An exposed β-strand edge poses a two-part chemical problem: its backbone needs hydrogen-bond partners, while the aromatic, aliphatic and charged side chains around it each need suitable neighbours. Prostaglandin E synthase 3 presented such a site to a 91-residue minibinder.

Target sequence: MQPASAKWYDRRDYVFIEFCVEDSKDVNVNFEKSKLTFSCLGGSDNFKHLNEIDLFHCIDPNDSKHKRTDRSILCCLRKGESGQSWPRLTKERAKDSQDSDDEKMPDLE

Starting binder sequence: GEVIVKEIEKRFYKNGSRYVITYFLLRYDGEDEYENYGIIQPINKIKSAYELAVLIADNMGEERLEALGMSKEEVLAVLYQNIDALEAALQ

Predicted complex (target, then binder):
Amino acid sequence: MQPASAKWYDRRDYVFIEFCVEDSKDVNVNFEKSKLTFSCLGGSDNFKHLNEIDLFHCIDPNDSKHKRTDRSILCCLRKGESGQSWPRLTKERAKDSQDSDDEKMPDLE
Amino acid sequence: GEVIVKEIEKRFYKNGSRYVITYFLLRYDGEDEYENYGIIQPINKIKSAYELAVLIADNMGEERLEALGMSKEEVLAVLYQNIDALEAALQ
């Protein structure tokens, strides 16, 4: 599975993320205060896409939504603080990002 | 309008999937303020920074180019000014 290509753009009250997957199926978008998780099956081959985005600032998950079309999935993220500029989509390199599923977390010491 | 490349970020997912986020400042025709914009591009199958730049410029889209009052060639020129950073992101 691979991430989908996407566009994002910053607006006064919202951040928009458009996942560029044509003819998507089984679209799932999970909004959290500081995270967006997108998944779908795309194209005629049911290829799986997954994007996990740790957001630069907080959003209001209850006022965030998405819309699927045949060309893309547009996510509208309600900013937690209107008028706040997002210089980036993602947090600076997150310490808690997990690597591949082959990596283990030693916690003996 | 105007397009400025602000930052180019390489990221990884758990399964070794790689992508680049290109951050722009955009100023649309008739506006005085810049807006933050970005393009997320998976790069596992991309072979050169020039190919990446073309894909990024293509993703800008005709509607946005019209609002910017710019051609795709003009956007591509801006990306070419940042070609070393795109190459580094592909490593």

All structures were computer models, and all effects on binding were predicted from them rather than measured.

In the starting model, N36, G38 and I40 of binder strand 3 paired with the backbone of target D10, W8 and A6. Binder Y23 lay against target W8, R88 and L89, while binder E7 and E9 formed salt bridges with target R88.

The I39V mutant was predicted to bind on par with the starting design. This strand 3 residue grazed target A6 and W8 as isoleucine, and A6 and K7 as valine, so the missing methyl group probably contributed little. The swap was not kept.

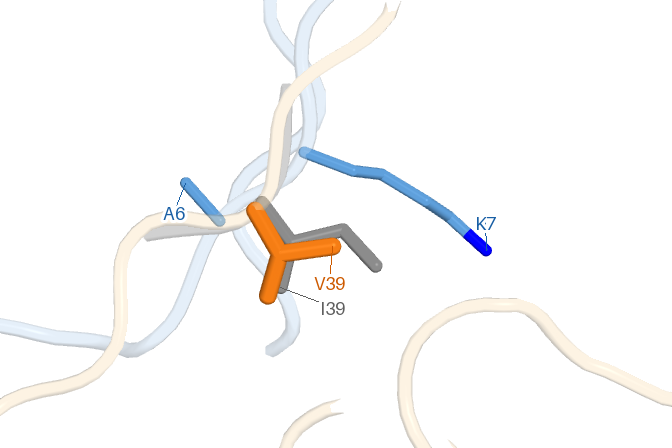
Binder I39V near target A6 and K7, with the old side chain gray, the new one orange and target residues blue. Only one of the repeated predictions is pictured each time, with dashes for its possible hydrogen bonds; the text counts only contacts that most of the models share.

For N15K, the predicted change in binding was a large decrease. The loop asparagine had only brushed target M1, and the mutant could not be placed reliably on the target. So light a contact did not explain the loss.

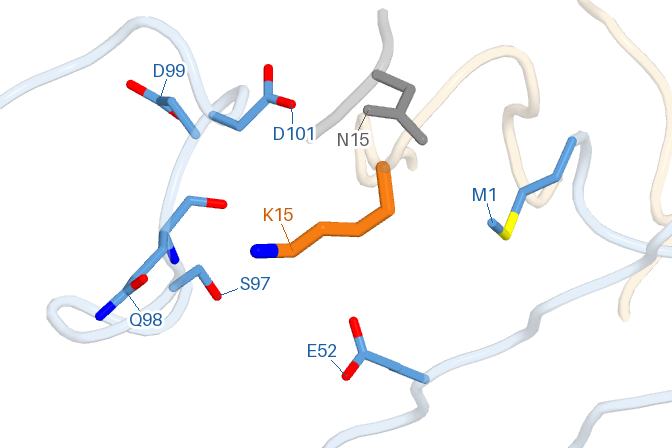
N15K laid onto the earlier pose, near target M1, E52, Q98 and D99.

Between the starting design and E9Q+Y13T+Y28Q, the starting design was by far the better predicted binder. On strand 1, E9 had paired with target R88 and hydrogen-bonded to T90, and binder Y13 had covered target P3, N51 and E52. Binder loop residue Y28 had hardly reached target R11. No dependable pose emerged; losing the salt bridge may have contributed.

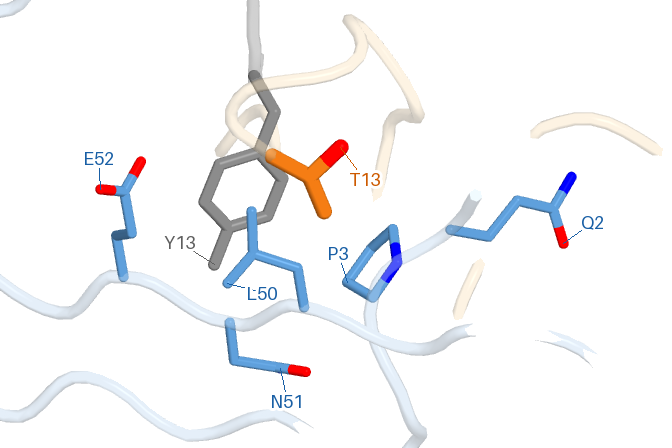
Y13T overlaid on the earlier pose, with target P3, N51 and E52.

Carrying Y28F+Y37K+I40Q, the binder formed a far weaker modelled interaction than the starting design. On strand 3, Y37 had rested on target K7, W8 and Y9, and binder I40 on target A6, while the loop swap removed only a hydroxyl. The new pose was uncertain, but a lysine beside target K7 and an amide against a methyl group were plausible mismatches.

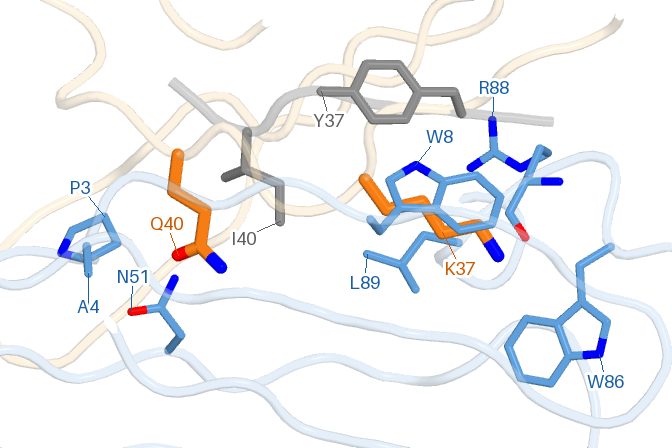
Y37K+I40Q on the earlier pose, with target A4, W8 and L89.

Y13F+Y23L+I39V was expected to make a looser binder than the starting design. On strand 2, L23 still met target W8 and R88 but lost tyrosine's packing on L89 and its hydrogen bonds to the target's L89 backbone and T90, a likely cost. Binder F13 kept target P3 and traded N51 and E52 for L50. I39V had been neutral alone.

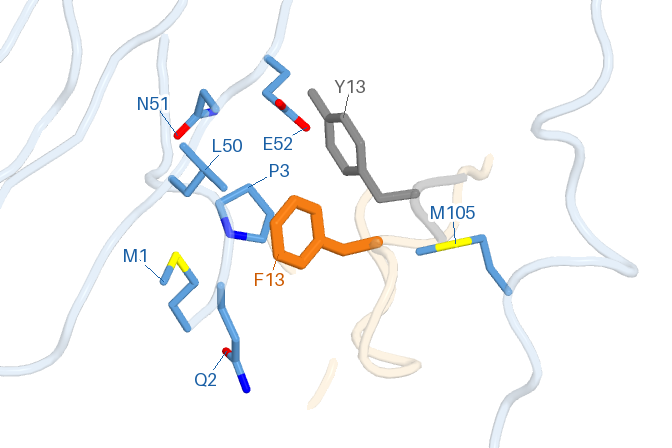
Y13F beside target P3, L50, N51 and E52.

Computed binding of K6F+Y13L+S17W was far weaker than that of the starting design. K6, on strand 1, had hydrogen-bonded to the backbone of target P87, which a phenyl ring cannot do. Binder Y13 and strand 2 residue S17 had both touched target P3, where tryptophan may have been too bulky, though no trustworthy pose showed this.

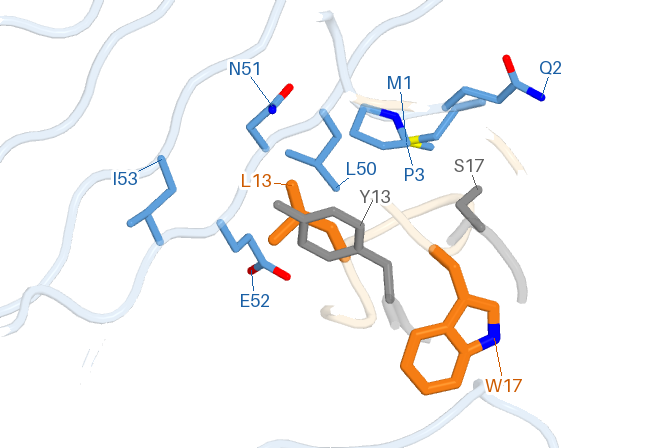
Y13L+S17W superimposed on the earlier pose, near target M1, Q2, P3 and N51.

For N44D, the predicted change in binding was an increase. Neither residue at this binder loop position made a lasting target contact, so the contacts offered no explanation, although the added negative charge might have suited the site's basic residues from a distance. This mutant became the best design so far.

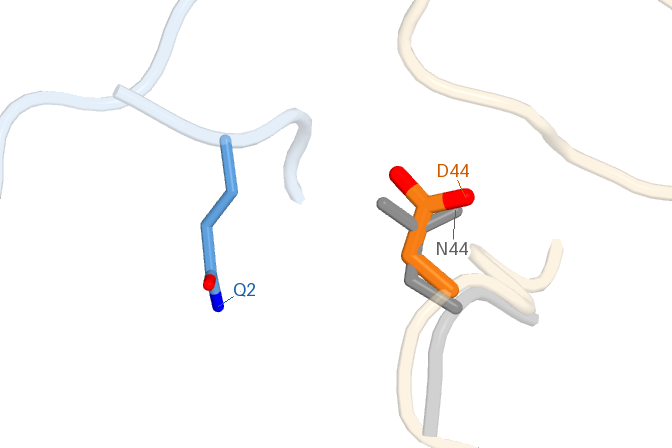
N44D with target Q2.

Of the best design so far and N36G+Y37F+N59E, the former was the better predicted binder. G36 kept its backbone pairing with target D10 but lost asparagine's hydrogen bonds to target S85 and the W86 backbone. Binder F37 and helix 1 residue E59 preserved the earlier contacts. Elsewhere, binder Y23 lost its bond to target T90, and binder R64 moved from target R11 toward K7, hydrogen-bonding to Y9. Glycine, flexible and poor in strands, was a reasonable suspect.

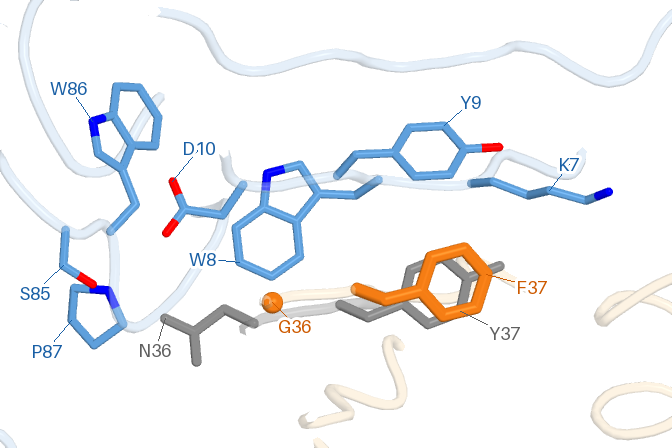
N36G+Y37F with target K7, Y9, D10, S85 and W86.

With Y37I+I39L+Q41H, the modelled interaction was much weaker than that of the best design so far. All three swaps lay on strand 3, where Y37 had leaned on target K7 and Y9, and binder I39 and Q41 had made only glancing contacts. The mutant found no convincing pose, perhaps partly for want of the aromatic ring.

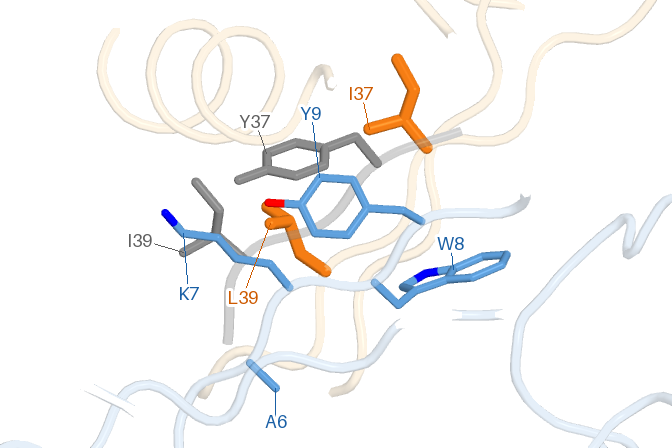
Y37I+I39L alongside target A6, K7, W8 and Y9.

Y23I+I40F+N59Y was predicted to loosen binding greatly relative to the best design so far. Binder F40 added packing on target W8 and T90, and binder Y59 reached target S5 and C20. However, binder I23 retained only target R88, losing W8, L89 and both hydrogen bonds, and binder Y13 left target E52. The new contacts apparently could not replace the old.

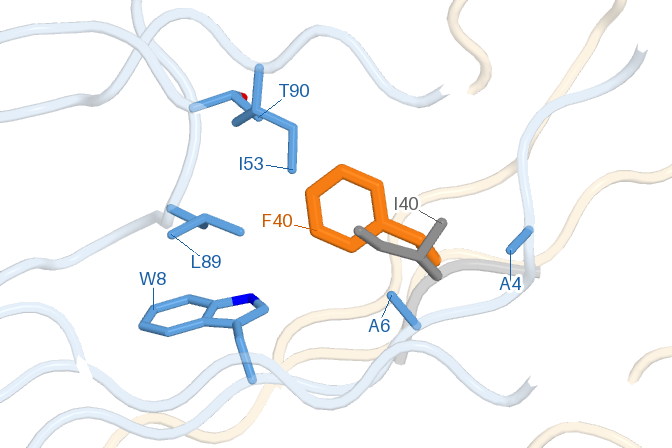
I40F among target A6, W8, L89 and T90.

The K6T+E9Q+K10R mutant had far weaker computed binding than the best design so far. Along strand 1, T6 no longer reached the backbone of target P87, binder Q9 held target R88 by a hydrogen bond in place of a salt bridge, and binder R10 lost a faint touch on target R93. Together these probably slackened the hold on that target loop.

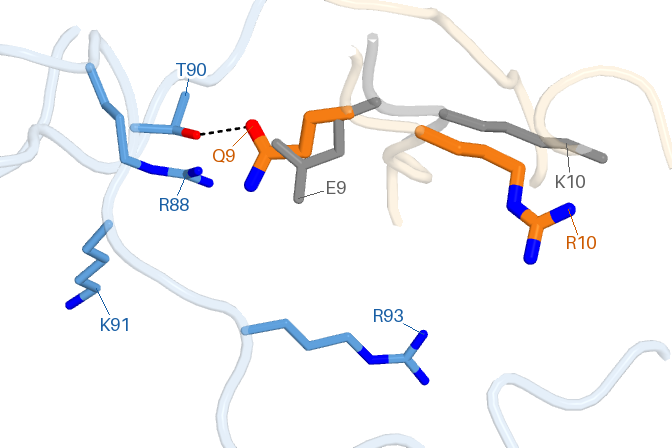
E9Q+K10R near target R88, T90 and R93.

The predicted effect of S17L+E35L+R64E was a steep drop from the best design so far. Binder S17 had touched target P3, and strand 3 residue E35 had formed a salt bridge with target R11. Reversing binder R64 on helix 2 could have eased repulsion from that same arginine, but leucine could not keep the bridge. No reliable pose was found.

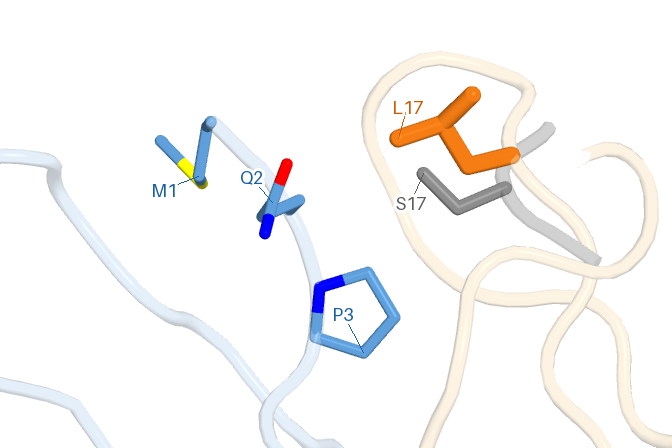
S17L placed on the earlier pose, by target M1, Q2 and P3.

Set against K10M+S17N+N59H, the best design so far was much the better predicted binder. Binder K10 had skimmed target R93, binder S17 had met target P3, and binder N59 had held target K7 through packing and a backbone hydrogen bond. With the new pose unresolved, crowding at position 17 was only one possibility.

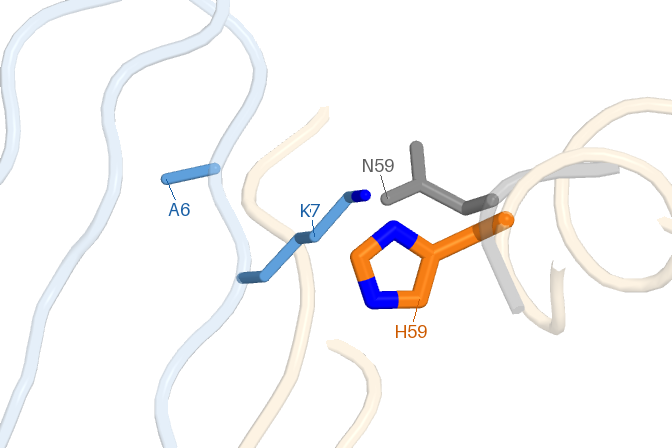
N59H on the earlier pose, beside target A6 and K7.

Carrying E7K+E9L+P42I, the binder made a far weaker predicted interaction than the best design so far. Both strand 1 carboxylates that had paired with target R88 were gone, one replaced by a potentially repelling charge. So was the strand 3 proline that had fitted against target P3, A4 and S5. The model gave no credible placement.

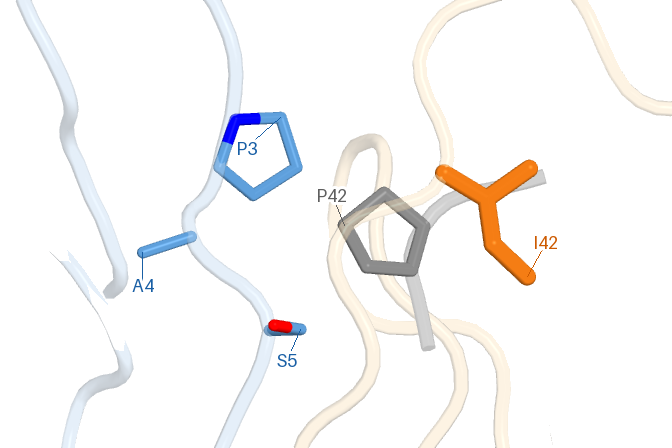
P42I overlaid on the earlier pose, with target P3, A4 and S5.

E7V+N15D+I39N was expected to make a much looser binder than the best design so far. Valine could not maintain binder E7's salt bridge with target R88. The other two positions had made only marginal contacts, though asparagine may have suited strand 3 poorly. The pose was too uncertain to separate these effects.

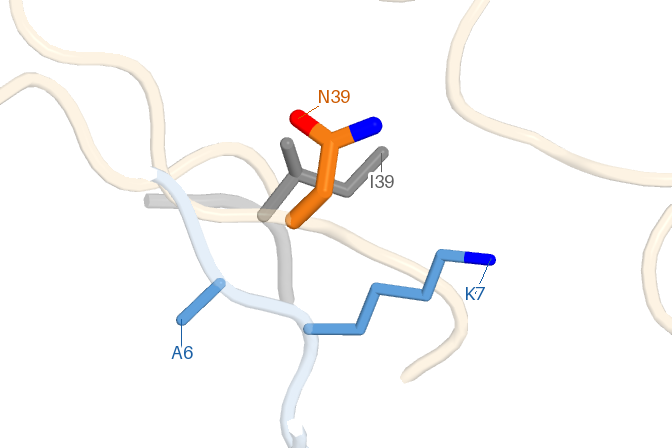
I39N laid onto the earlier pose, near target A6 and K7.

Modelled binding of Q81A was weaker than that of the best design so far. This helix 3 position had no persistent target contact before or after the swap, leaving the result unexplained.

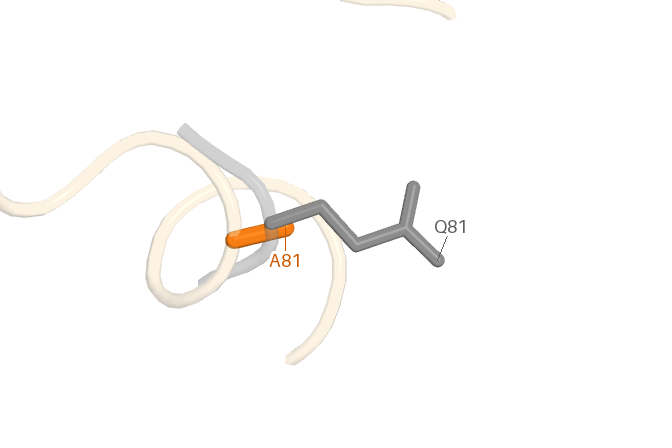
Q81A, with no target residue close enough to draw.

For Y13D+E51Q+E63D, predicted binding rose above that of the best design so far. Binder Y13 had packed against target P3, N51 and E52 and hydrogen-bonded to N51, whereas D13 merely grazed target P3 and L50. Binder positions 51 and 63, on helices 1 and 2, had no stable target contacts either way. The contacts did not account for the gain, and all three swaps were carried forward with N44D.

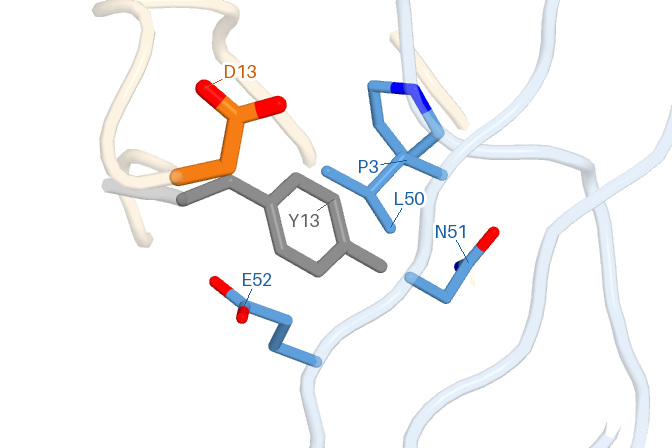
Y13D with target P3, L50, N51 and E52.

Between this new best design so far and Y19E+I39E+M60Q, the predictions strongly favored the former. Y19 on strand 2 had lain against target P3, while binder I39 and helix 1 residue M60 had both brushed target K7. Making these three side chains charged or more polar may have cost packing at the interface or within the binder, but no firm pose was obtained.

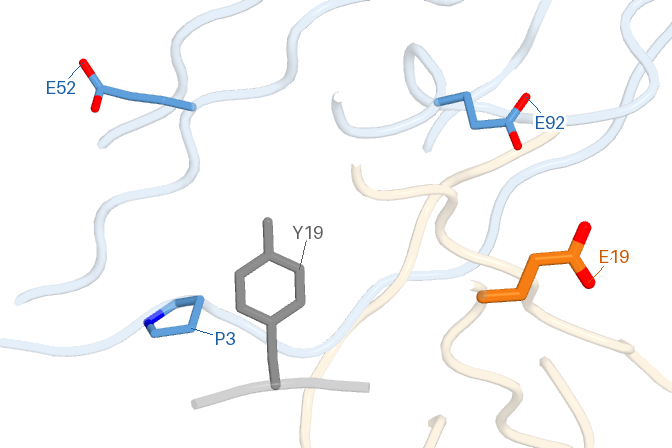
Y19E on the earlier pose, near target P3, E52 and E92.

With S17A+Y37F+L65I, the binder formed a stronger predicted interaction than the best design so far. Binder A17 kept a light touch on target P3 but left M1 and Q2. Binder F37 stayed on target K7 and gave up Y9, while binder I39 gained packing on that lysine. Position 65 on helix 2 remained without steady contact, and binder E9 lost a hydrogen bond to target T90. Nonpolar packing along the lysine may have helped, but no swap was isolated. All three were kept.

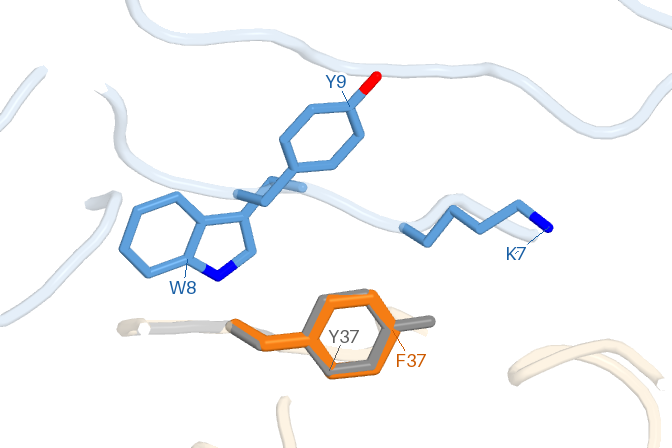
Y37F beside target K7, W8 and Y9.

The best design overall carried Y13D+S17A+Y37F+N44D+E51Q+E63D+L65I. It had a confidently modelled interface and was predicted to bind far better than the start.

Final binder sequence: GEVIVKEIEKRFDKNGARYVITYFLLRYDGEDEYENFGIIQPIDKIKSAYQLAVLIADNMGEDRIEALGMSKEEVLAVLYQNIDALEAALQ

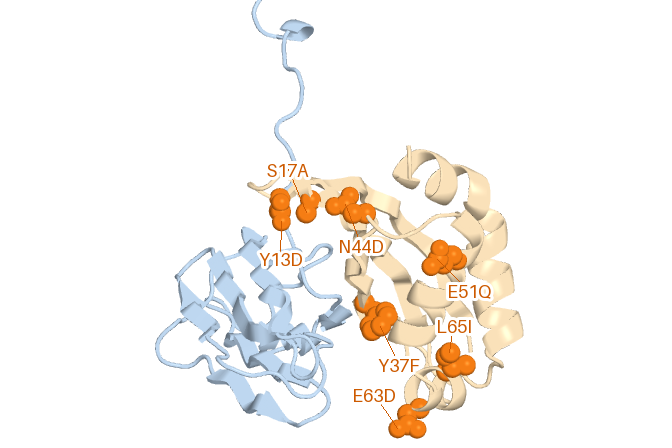
The final complex, with the target pale blue, the binder pale orange and side chains that differ from the start as orange spheres.

The predictions favored a binder strand paired through positions 36, 38 and 40 with target D10, W8 and A6. Along it, the preferred designs had asparagine at 36 for the target W86 backbone, an aromatic ring at 37 and a branched aliphatic residue at 39 near target K7, isoleucine at 40, and proline at 42 against target P3 to S5. They kept binder Y23 for combined packing and hydrogen bonding, binder K6 for the target P87 backbone, and binder Y19 with a small residue at 17 beside target P3. Acids at binder positions 7 and 9 met target R88, and another at 35 met target R11.

The predictions disfavored mutants that removed those acids, made 23 or 37 nonaromatic, enlarged 17 or made 39 polar, although each of these lessons came from combined swaps. The ring at binder position 13 was dispensable in at least one combination. Away from the main contacts, single swaps favored aspartate at binder position 44 and argued against lysine at 15 and alanine at 81.